# Binding the strands and loops of LpqH

The site on lipoprotein LpqH from Mycobacterium colombiense poses a mixed chemical problem. Its strands offer backbone groups and many polar side chains, which need hydrogen-bond partners once water is displaced. Among them lie aromatic surfaces and charges of both signs, all of which a binder must accommodate.

Target sequence: MKVYCTTMPATNGFGGVGLLDNISIGNTGGIQLTQDNPPQVQQFSFAKQPYSLQYKRGTRSDTNAVATKSGNSYKVTGTAAGFNRQTEVIKPFEVDVTCP

Starting minibinder, 93 residues: EVYEFEYPLDPSKTDPSDYEDIELDGIIYRIIIYLSEFTGERAVVVRVFDEDGDEILFSDLVDDDDTQVVVNGYLYQFKIKDGKLLGRRERLN

Co-folded model of the target and the binder:
Amino acid sequence: MKVYCTTMPATNGFGGVGLLDNISIGNTGGIQLTQDNPPQVQQFSFAKQPYSLQYKRGTRSDTNAVATKSGNSYKVTGTAAGFNRQTEVIKPFEVDVTCP
Amino acid sequence: EVYEFEYPLDPSKTDPSDYEDIELDGIIYRIIIYLSEFTGERAVVVRVFDEDGDEILFSDLVDDDDTQVVVNGYLYQFKIKDGKLLGRRERLN
Repeated sequence: MKVYCTTMPATNGFGGVGLLDNISIGNTGGIQLTQDNPPQVQQFSFAKQPYSLQYKRGTRSDTNAVATKSGNSYKVTGTAAGFNRQTEVIKPFEVDVTCP
Repeated sequence: EVYEFEYPLDPSKTDPSDYEDIELDGIIYRIIIYLSEFTGERAVVVRVFDEDGDEILFSDLVDDDDTQVVVNGYLYQFKIKDGKLLGRRERLN
């Protein structure tokens, strides 16, 4: 599974909140992190049948995410919300990834 | 190349199985407007499928907020403005 890491400004149209680190994990997931120490998780997205899950900072009280970074390696853990096929679910998640 | 769309949101929808699909440049954007059983509030979700029918992105949206996700060298951006879902897909260099 190919990992692609890039830094870019926050979304257009609203004025940026600064630079965000993006981690793309093949076709199945993406993580967006602030450049703080430790990094804060701005967003986590995961899509692999049958699950579609997301965490987004500040949007839901029943989701959370925490990141740690060591060198180019990240561990992100938390609870995300989404769907198992068409049924709404809330699921714990853990991602361990190293940027090239 | 940049591909963009707008989709008017139907405020009467409550069931996640009552979704609508937009196909643009071989990518399917599945738009789900539903009443969340966990929060009790209406939510808008975009599920994105590639040319092979594999889901590659899931995005949950709130007003006046942006979603930005990089997947396999593409930037996906979604937001809700003026009762419409705005979507954008852009290849990174």

All structures and binding outcomes here were predicted by computation, and none was measured. Each trial mutated the template, meaning the best design so far, and was compared with it. Target residues are labelled as such; all others belong to the binder.

## Strands 5 and 6 and the nearby loops

Trial 1, F38N+I56M+D60V, decreased predicted affinity. In the template, loop residue F38 lay against target E88, V89 and I90, while on strand 5, I56 met target N27 and the D60 backbone bonded to target Q54. The variant could not be placed reliably. Losing the aromatic ring was a plausible cause, but no mutation was isolated.

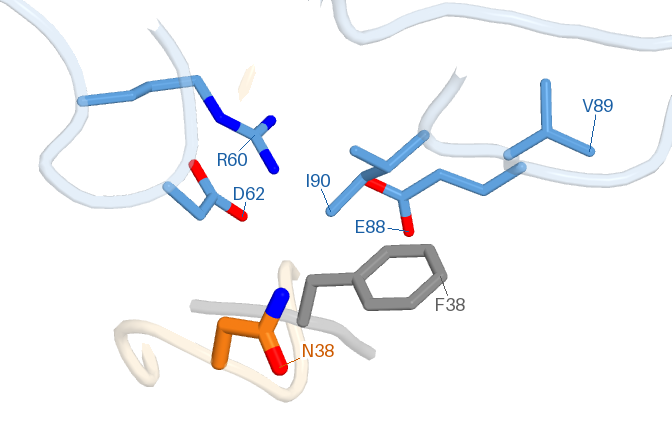
F38N laid onto the template's pose, with the old side chain gray, the new one orange, and target E88, V89 and I90 blue. These views use one predicted model apiece and draw its polar contacts as dashes; only those that persist from model to model count as bonds in the text.

Trial 2, S17I+D66F, left predicted affinity about the same. Loop position 17 only grazed target Q86 with either side chain. On strand 6, F66 rested on target T11 and N12 instead of F14, keeping its backbone hydrogen bond to target K56.

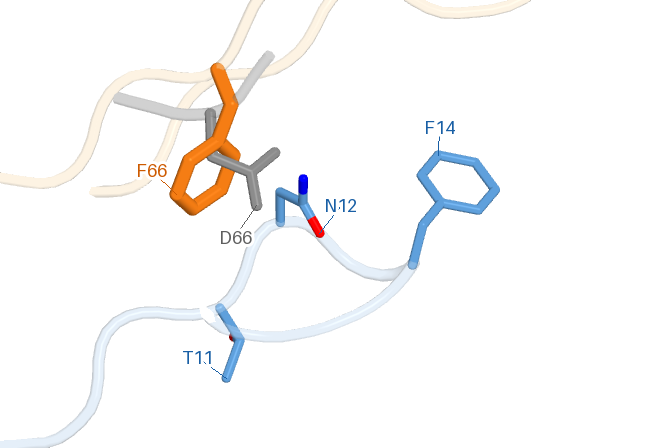
D66F beside target T11, N12 and F14.

With E55L+V70H in trial 3, predicted affinity decreased. Loop residue E55 had touched target A47 and hydrogen-bonded to target S52, and V70 on strand 6 had sat against target Y4 and N22. No dependable pose emerged, so either the lost hydrogen bond or the larger, polar histidine could have been responsible.

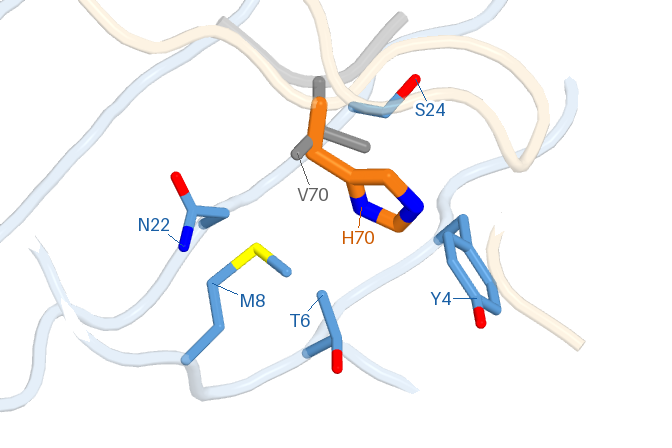
V70H among target Y4, T6, M8, N22 and S24.

Trial 4 tested D60N alone, and predicted affinity held steady. The neutral amide kept the backbone bond to target Q54 and added one to target K56, while D66 shifted from target F14 to N12. The charge at position 60 appeared dispensable.

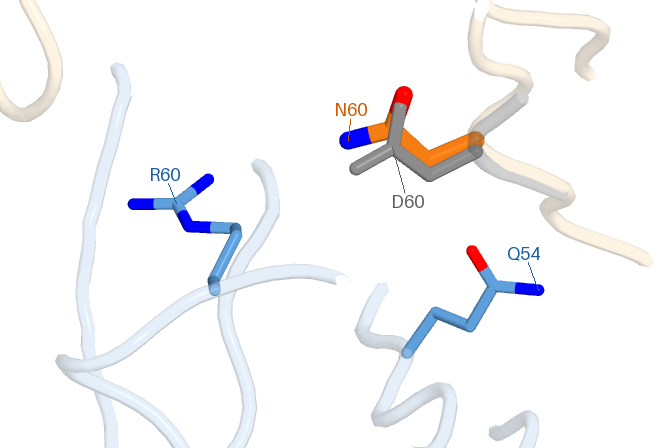
D60N with target Q54 and R60.

D66W+V71S+K79H, trial 5, made little difference to predicted affinity. W66 lay against target F14 and G15 and bonded to their backbone, H79 on strand 7 still met target F14, and position 71 stayed marginal. The D65 salt bridge to target K56 and the N72 bond to target N27 disappeared, perhaps offsetting the new contacts.

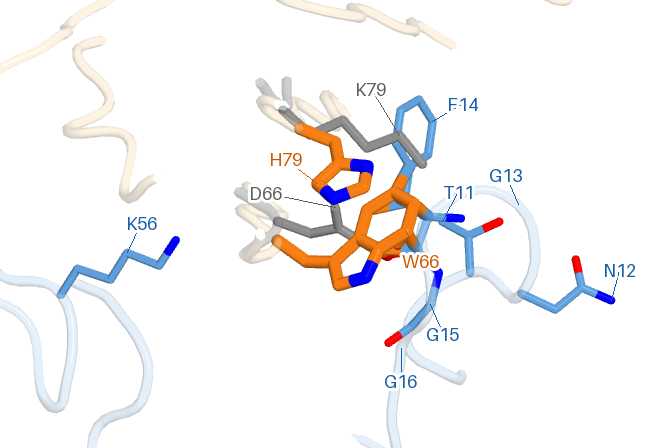
D66W+K79H near target F14, G15 and K56.

Trial 6, F58Y+L61E, decreased predicted affinity. F58 had nestled among target S52, L53, Q54, G82 and F83, whereas L61, further along strand 5, only brushed target K56. Without a trustworthy model of the complex, the added hydroxyl and the added charge both remained suspects.

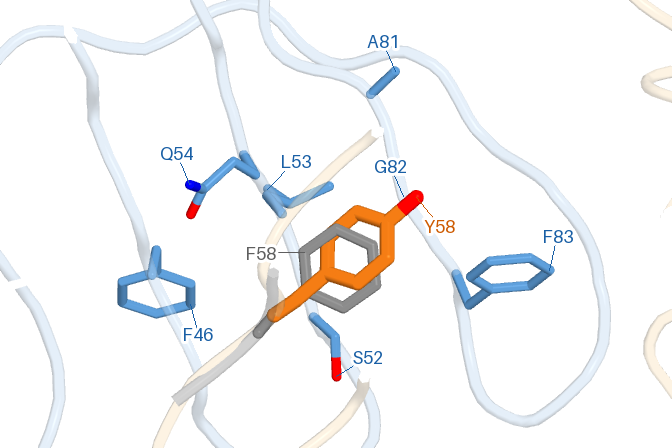
F58Y amid target S52, L53, Q54, G82 and F83.

For E55Q+F58R+S59R in trial 7, predicted affinity also decreased, and the binding geometry was uncertain. Arginine replaced the ring lying between target L53 and F83, and a second arginine went next door, where serine had scarcely reached target Q54. Burying charge there was probably costly, although the mutations were not separated.

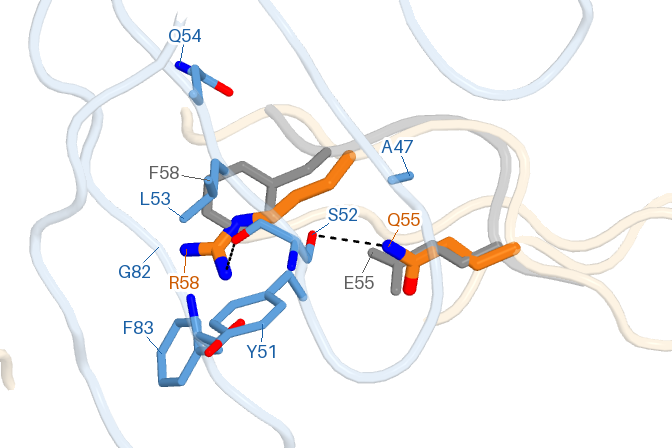
E55Q+F58R with target A47, S52, L53 and F83.

Trial 8, D65L+V70S, produced no clear change in predicted affinity. Loop position 65 exchanged its salt bridge with target K56 for contact with target T59. The small S70 no longer rested on target Y4, suggesting that the valine's packing was not essential.

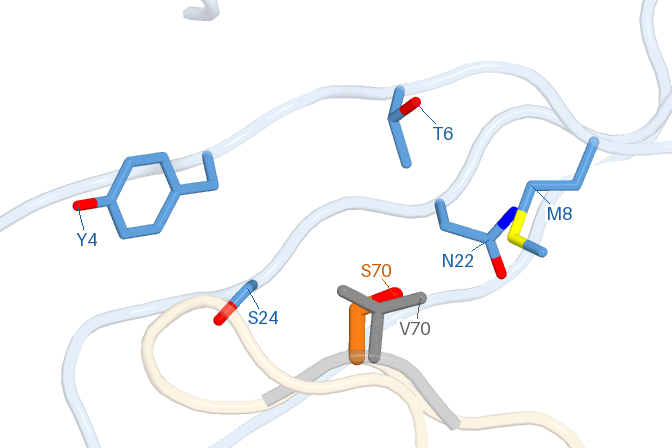
V70S facing target Y4, N22 and S24.

After D65P+V69P in trial 9, predicted affinity decreased. D65 had paired with target K56, and V69 had lightly touched target G30, Q43 and S45. The variant had no reliable pose. Proline restricts the backbone and lacks an amide hydrogen, so it may have distorted strand 6 or the preceding loop.

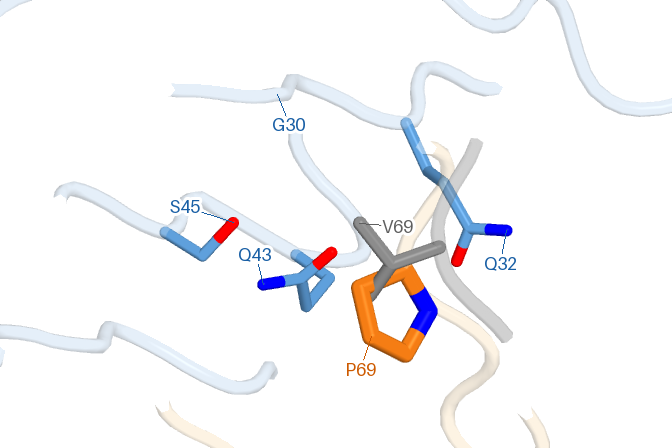
V69P near target G30, Q32, Q43 and S45.

Trial 10, T39A+D60E+Q68E, decreased predicted affinity sharply. Loop residue T39 had been peripheral, but Q68 on strand 6 had hydrogen-bonded to the backbone of target T11. Glutamate cannot donate a hydrogen bond as glutamine can, and it added charge to an already acidic stretch. With no credible pose and position 60 also changed, this explanation remained tentative.

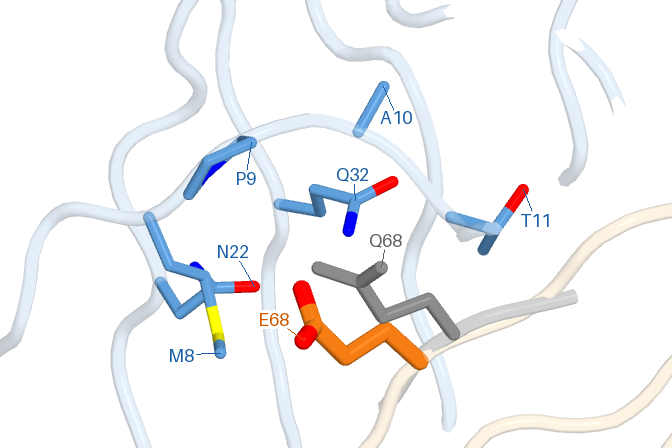
Q68E laid onto the template's pose, beside target P9, T11 and Q32.

With D60T in trial 11, predicted affinity was essentially unchanged. Threonine preserved the backbone bond to target Q54, consistent with an interaction that needs no particular side chain.

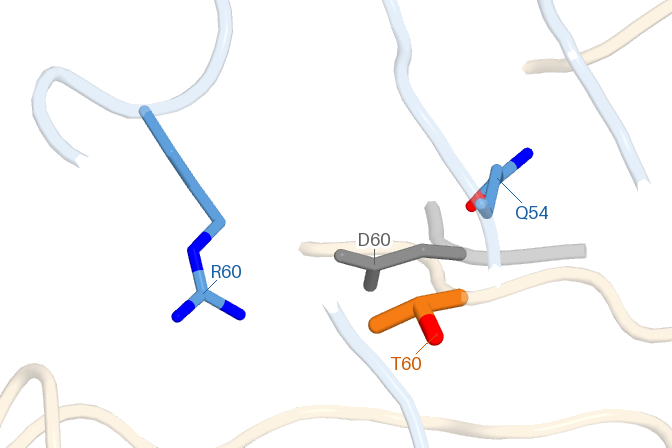
D60T beside target Q54 and R60.

Trial 12, D65Y, likewise left predicted affinity level. Tyrosine gave up the salt bridge, spread over target Q43, K56 and T59, and made a backbone bond to that lysine, while D66 lost contact with target F14. The gains and losses may have balanced.

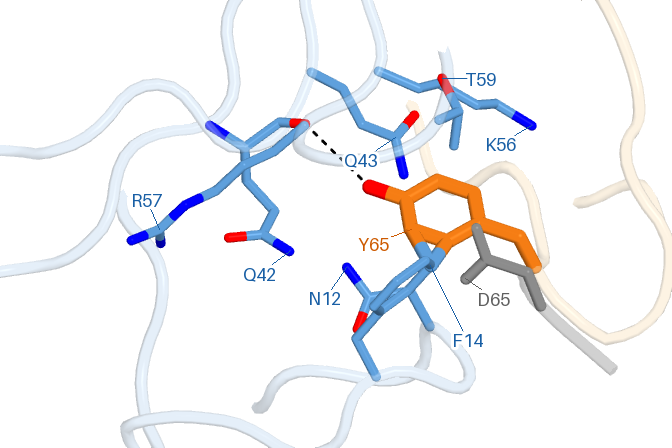
D65Y with target Q43, K56 and T59.

Trial 13 combined F58Y+Q68N, with no appreciable shift in predicted affinity. Y58 kept the phenylalanine's contacts, and N68, still an amide, hydrogen-bonded to target T11. This tolerance of tyrosine pointed toward L61E as the liability in trial 6.

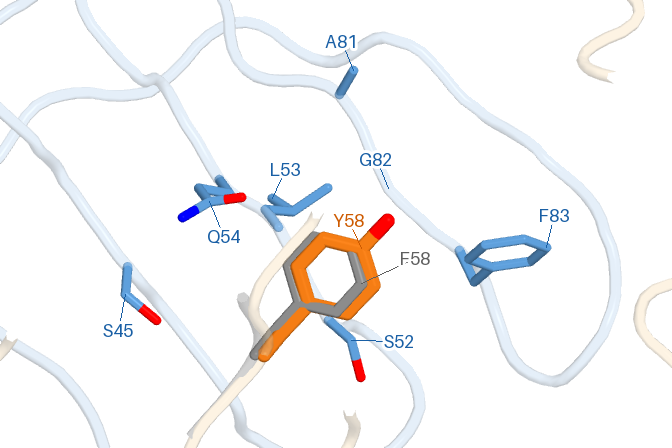
F58Y with target S45, S52, L53, Q54 and F83.

In trial 14, D60Y increased predicted affinity and became the template. The ring lay against target R60, the backbone bonded to target Q54 and K56, and D66 gained contact with target N12. Asparagine had made the same backbone bonds without benefit, so the ring's contact with arginine was the likelier explanation.

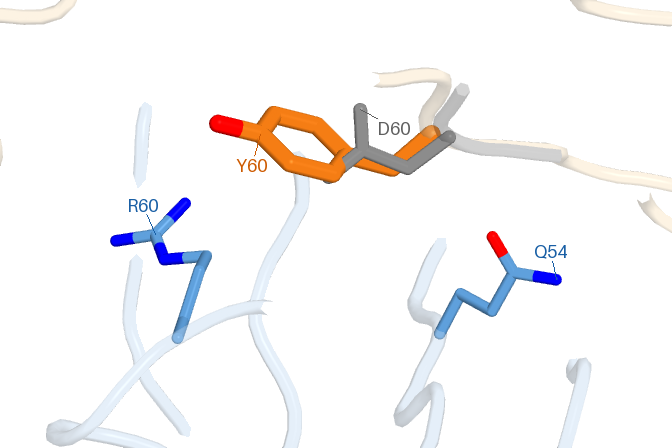
D60Y alongside target Q54 and R60.

## Strand 3 and target E88

Trial 15, S36H, brought a large decrease in predicted affinity. In the template, serine hydrogen-bonded to target E88, as did Y34 and the E37 backbone. The variant could not be positioned with confidence, suggesting that histidine was too bulky for this close polar network or could not reproduce the hydroxyl's geometry.

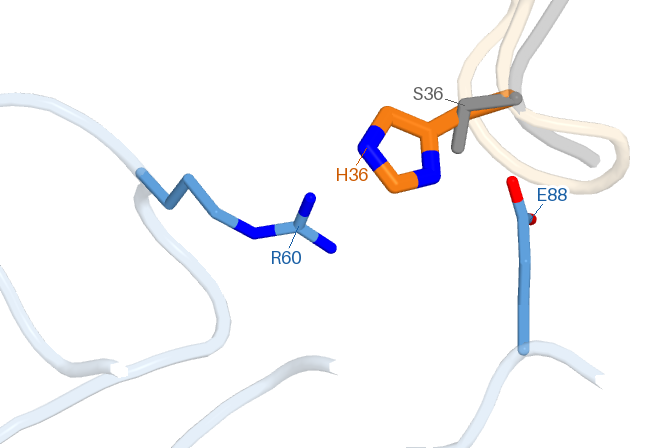
S36H near target R60 and E88.

## Strands 4 to 6 and their flanking loops

E55M+V69L, trial 16, left predicted affinity about where it was and was not retained. M55 traded the hydrogen bond to target S52 for packing there, and L69 reached target S45 as well as Q43. Q68 gained a backbone bond to target Q43 but lost its bond to the backbone of target P9.

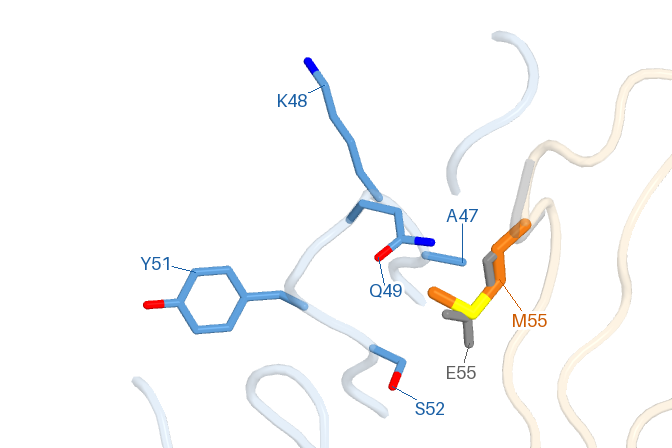
E55M beside target A47, Q49 and S52.

Trial 17, R42Y+E55M+V69L, increased predicted affinity greatly, and all three mutations entered the template. M55 lay against target A47 and S52, and L69 now covered target G30, I31, Q43 and S45, while Y60 left target R60. Only R42Y, on strand 4, distinguished this variant from trial 16, so it made the difference in this background. Yet neither residue at 42 held a steady target contact. An indirect effect on the binder's sheet was possible, but the contacts did not establish a cause.

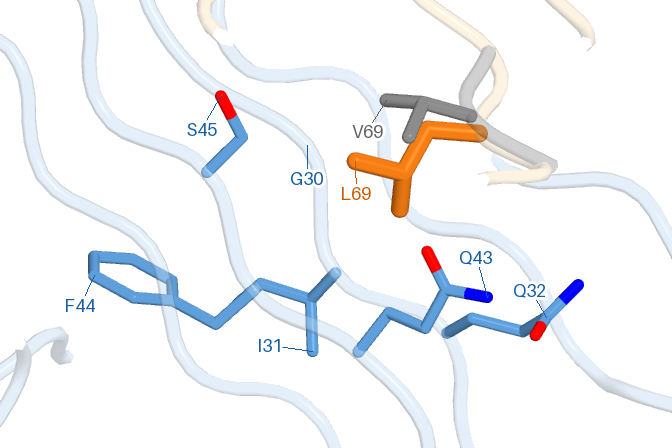
V69L among target G30, I31, Q43 and S45.

With Y60A+G73K in trial 18, predicted affinity increased, and both were carried forward. Alanine gave up the contact that Y60 had by then formed with target F83 but kept the backbone bonds to target Q54 and K56. Loop residue K73 leaned on target Y4, which glycine had hardly reached. Either mutation could have helped, and the ring at 60 was evidently dispensable here.

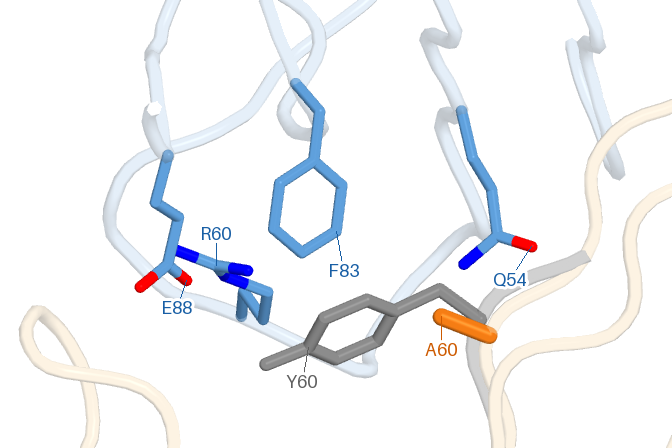
Y60A with target Q54, R60, F83 and E88.

Trial 19, D65E+K73G, left predicted affinity much the same, so the template stood. E65 kept the salt bridge to target K56 and touched target T59, while glycine largely withdrew from target Y4. This hinted that Y60A mattered more than G73K in trial 18, although D65E could have masked a loss.

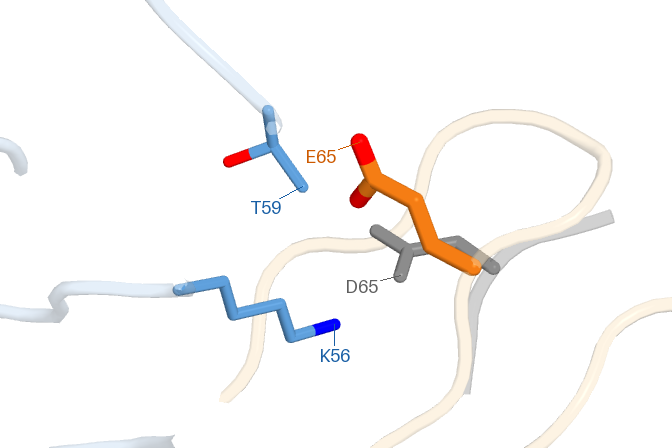
D65E next to target K56 and T59.

## The whole interface

The best design came from trial 18 and carried R42Y+E55M+D60A+V69L+G73K relative to the start. Its predicted affinity was far higher, and its interface was modelled with confidence.

Final sequence: EVYEFEYPLDPSKTDPSDYEDIELDGIIYRIIIYLSEFTGEYAVVVRVFDEDGDMILFSALVDDDDTQLVVNKYLYQFKIKDGKLLGRRERLN

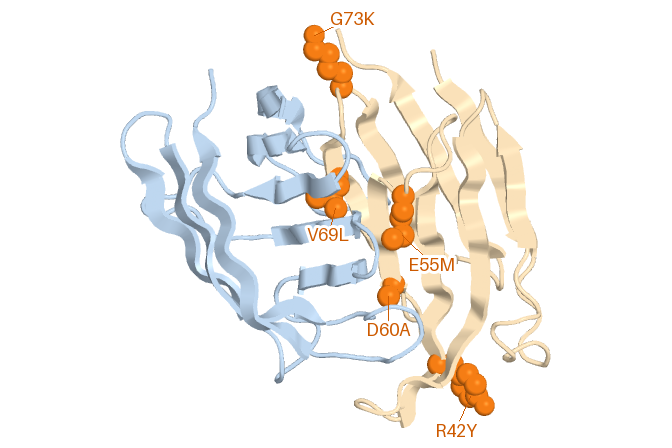
The final complex, with the target pale blue, the binder pale orange, and side chains that differ from the start as orange spheres.

The predictions favored an interface built on backbone hydrogen bonds from binder positions 58, 60, 66 and 68 to target Q32, Q43, S45, Q54 and K56. Around these, they favored an aromatic ring at 58 against target L53 and F83, a small hydroxyl at 36 for target E88, and probably an amide at 68 and a ring at 38. Tyrosine at 42 helped in the company of methionine at 55 and leucine at 69. Position 60 needed no charge: tyrosine helped in the starting background, and alanine served later, alongside lysine at 73. Positions 65 and 66 accepted large hydrophobic side chains without predicted gain.

The clearest substitution to avoid was histidine at 36. On the weaker evidence of combined mutations, the predictions also disfavored arginine at 58, glutamate at 61 or 68, asparagine at 38, histidine at 70, and proline in or just before strand 6.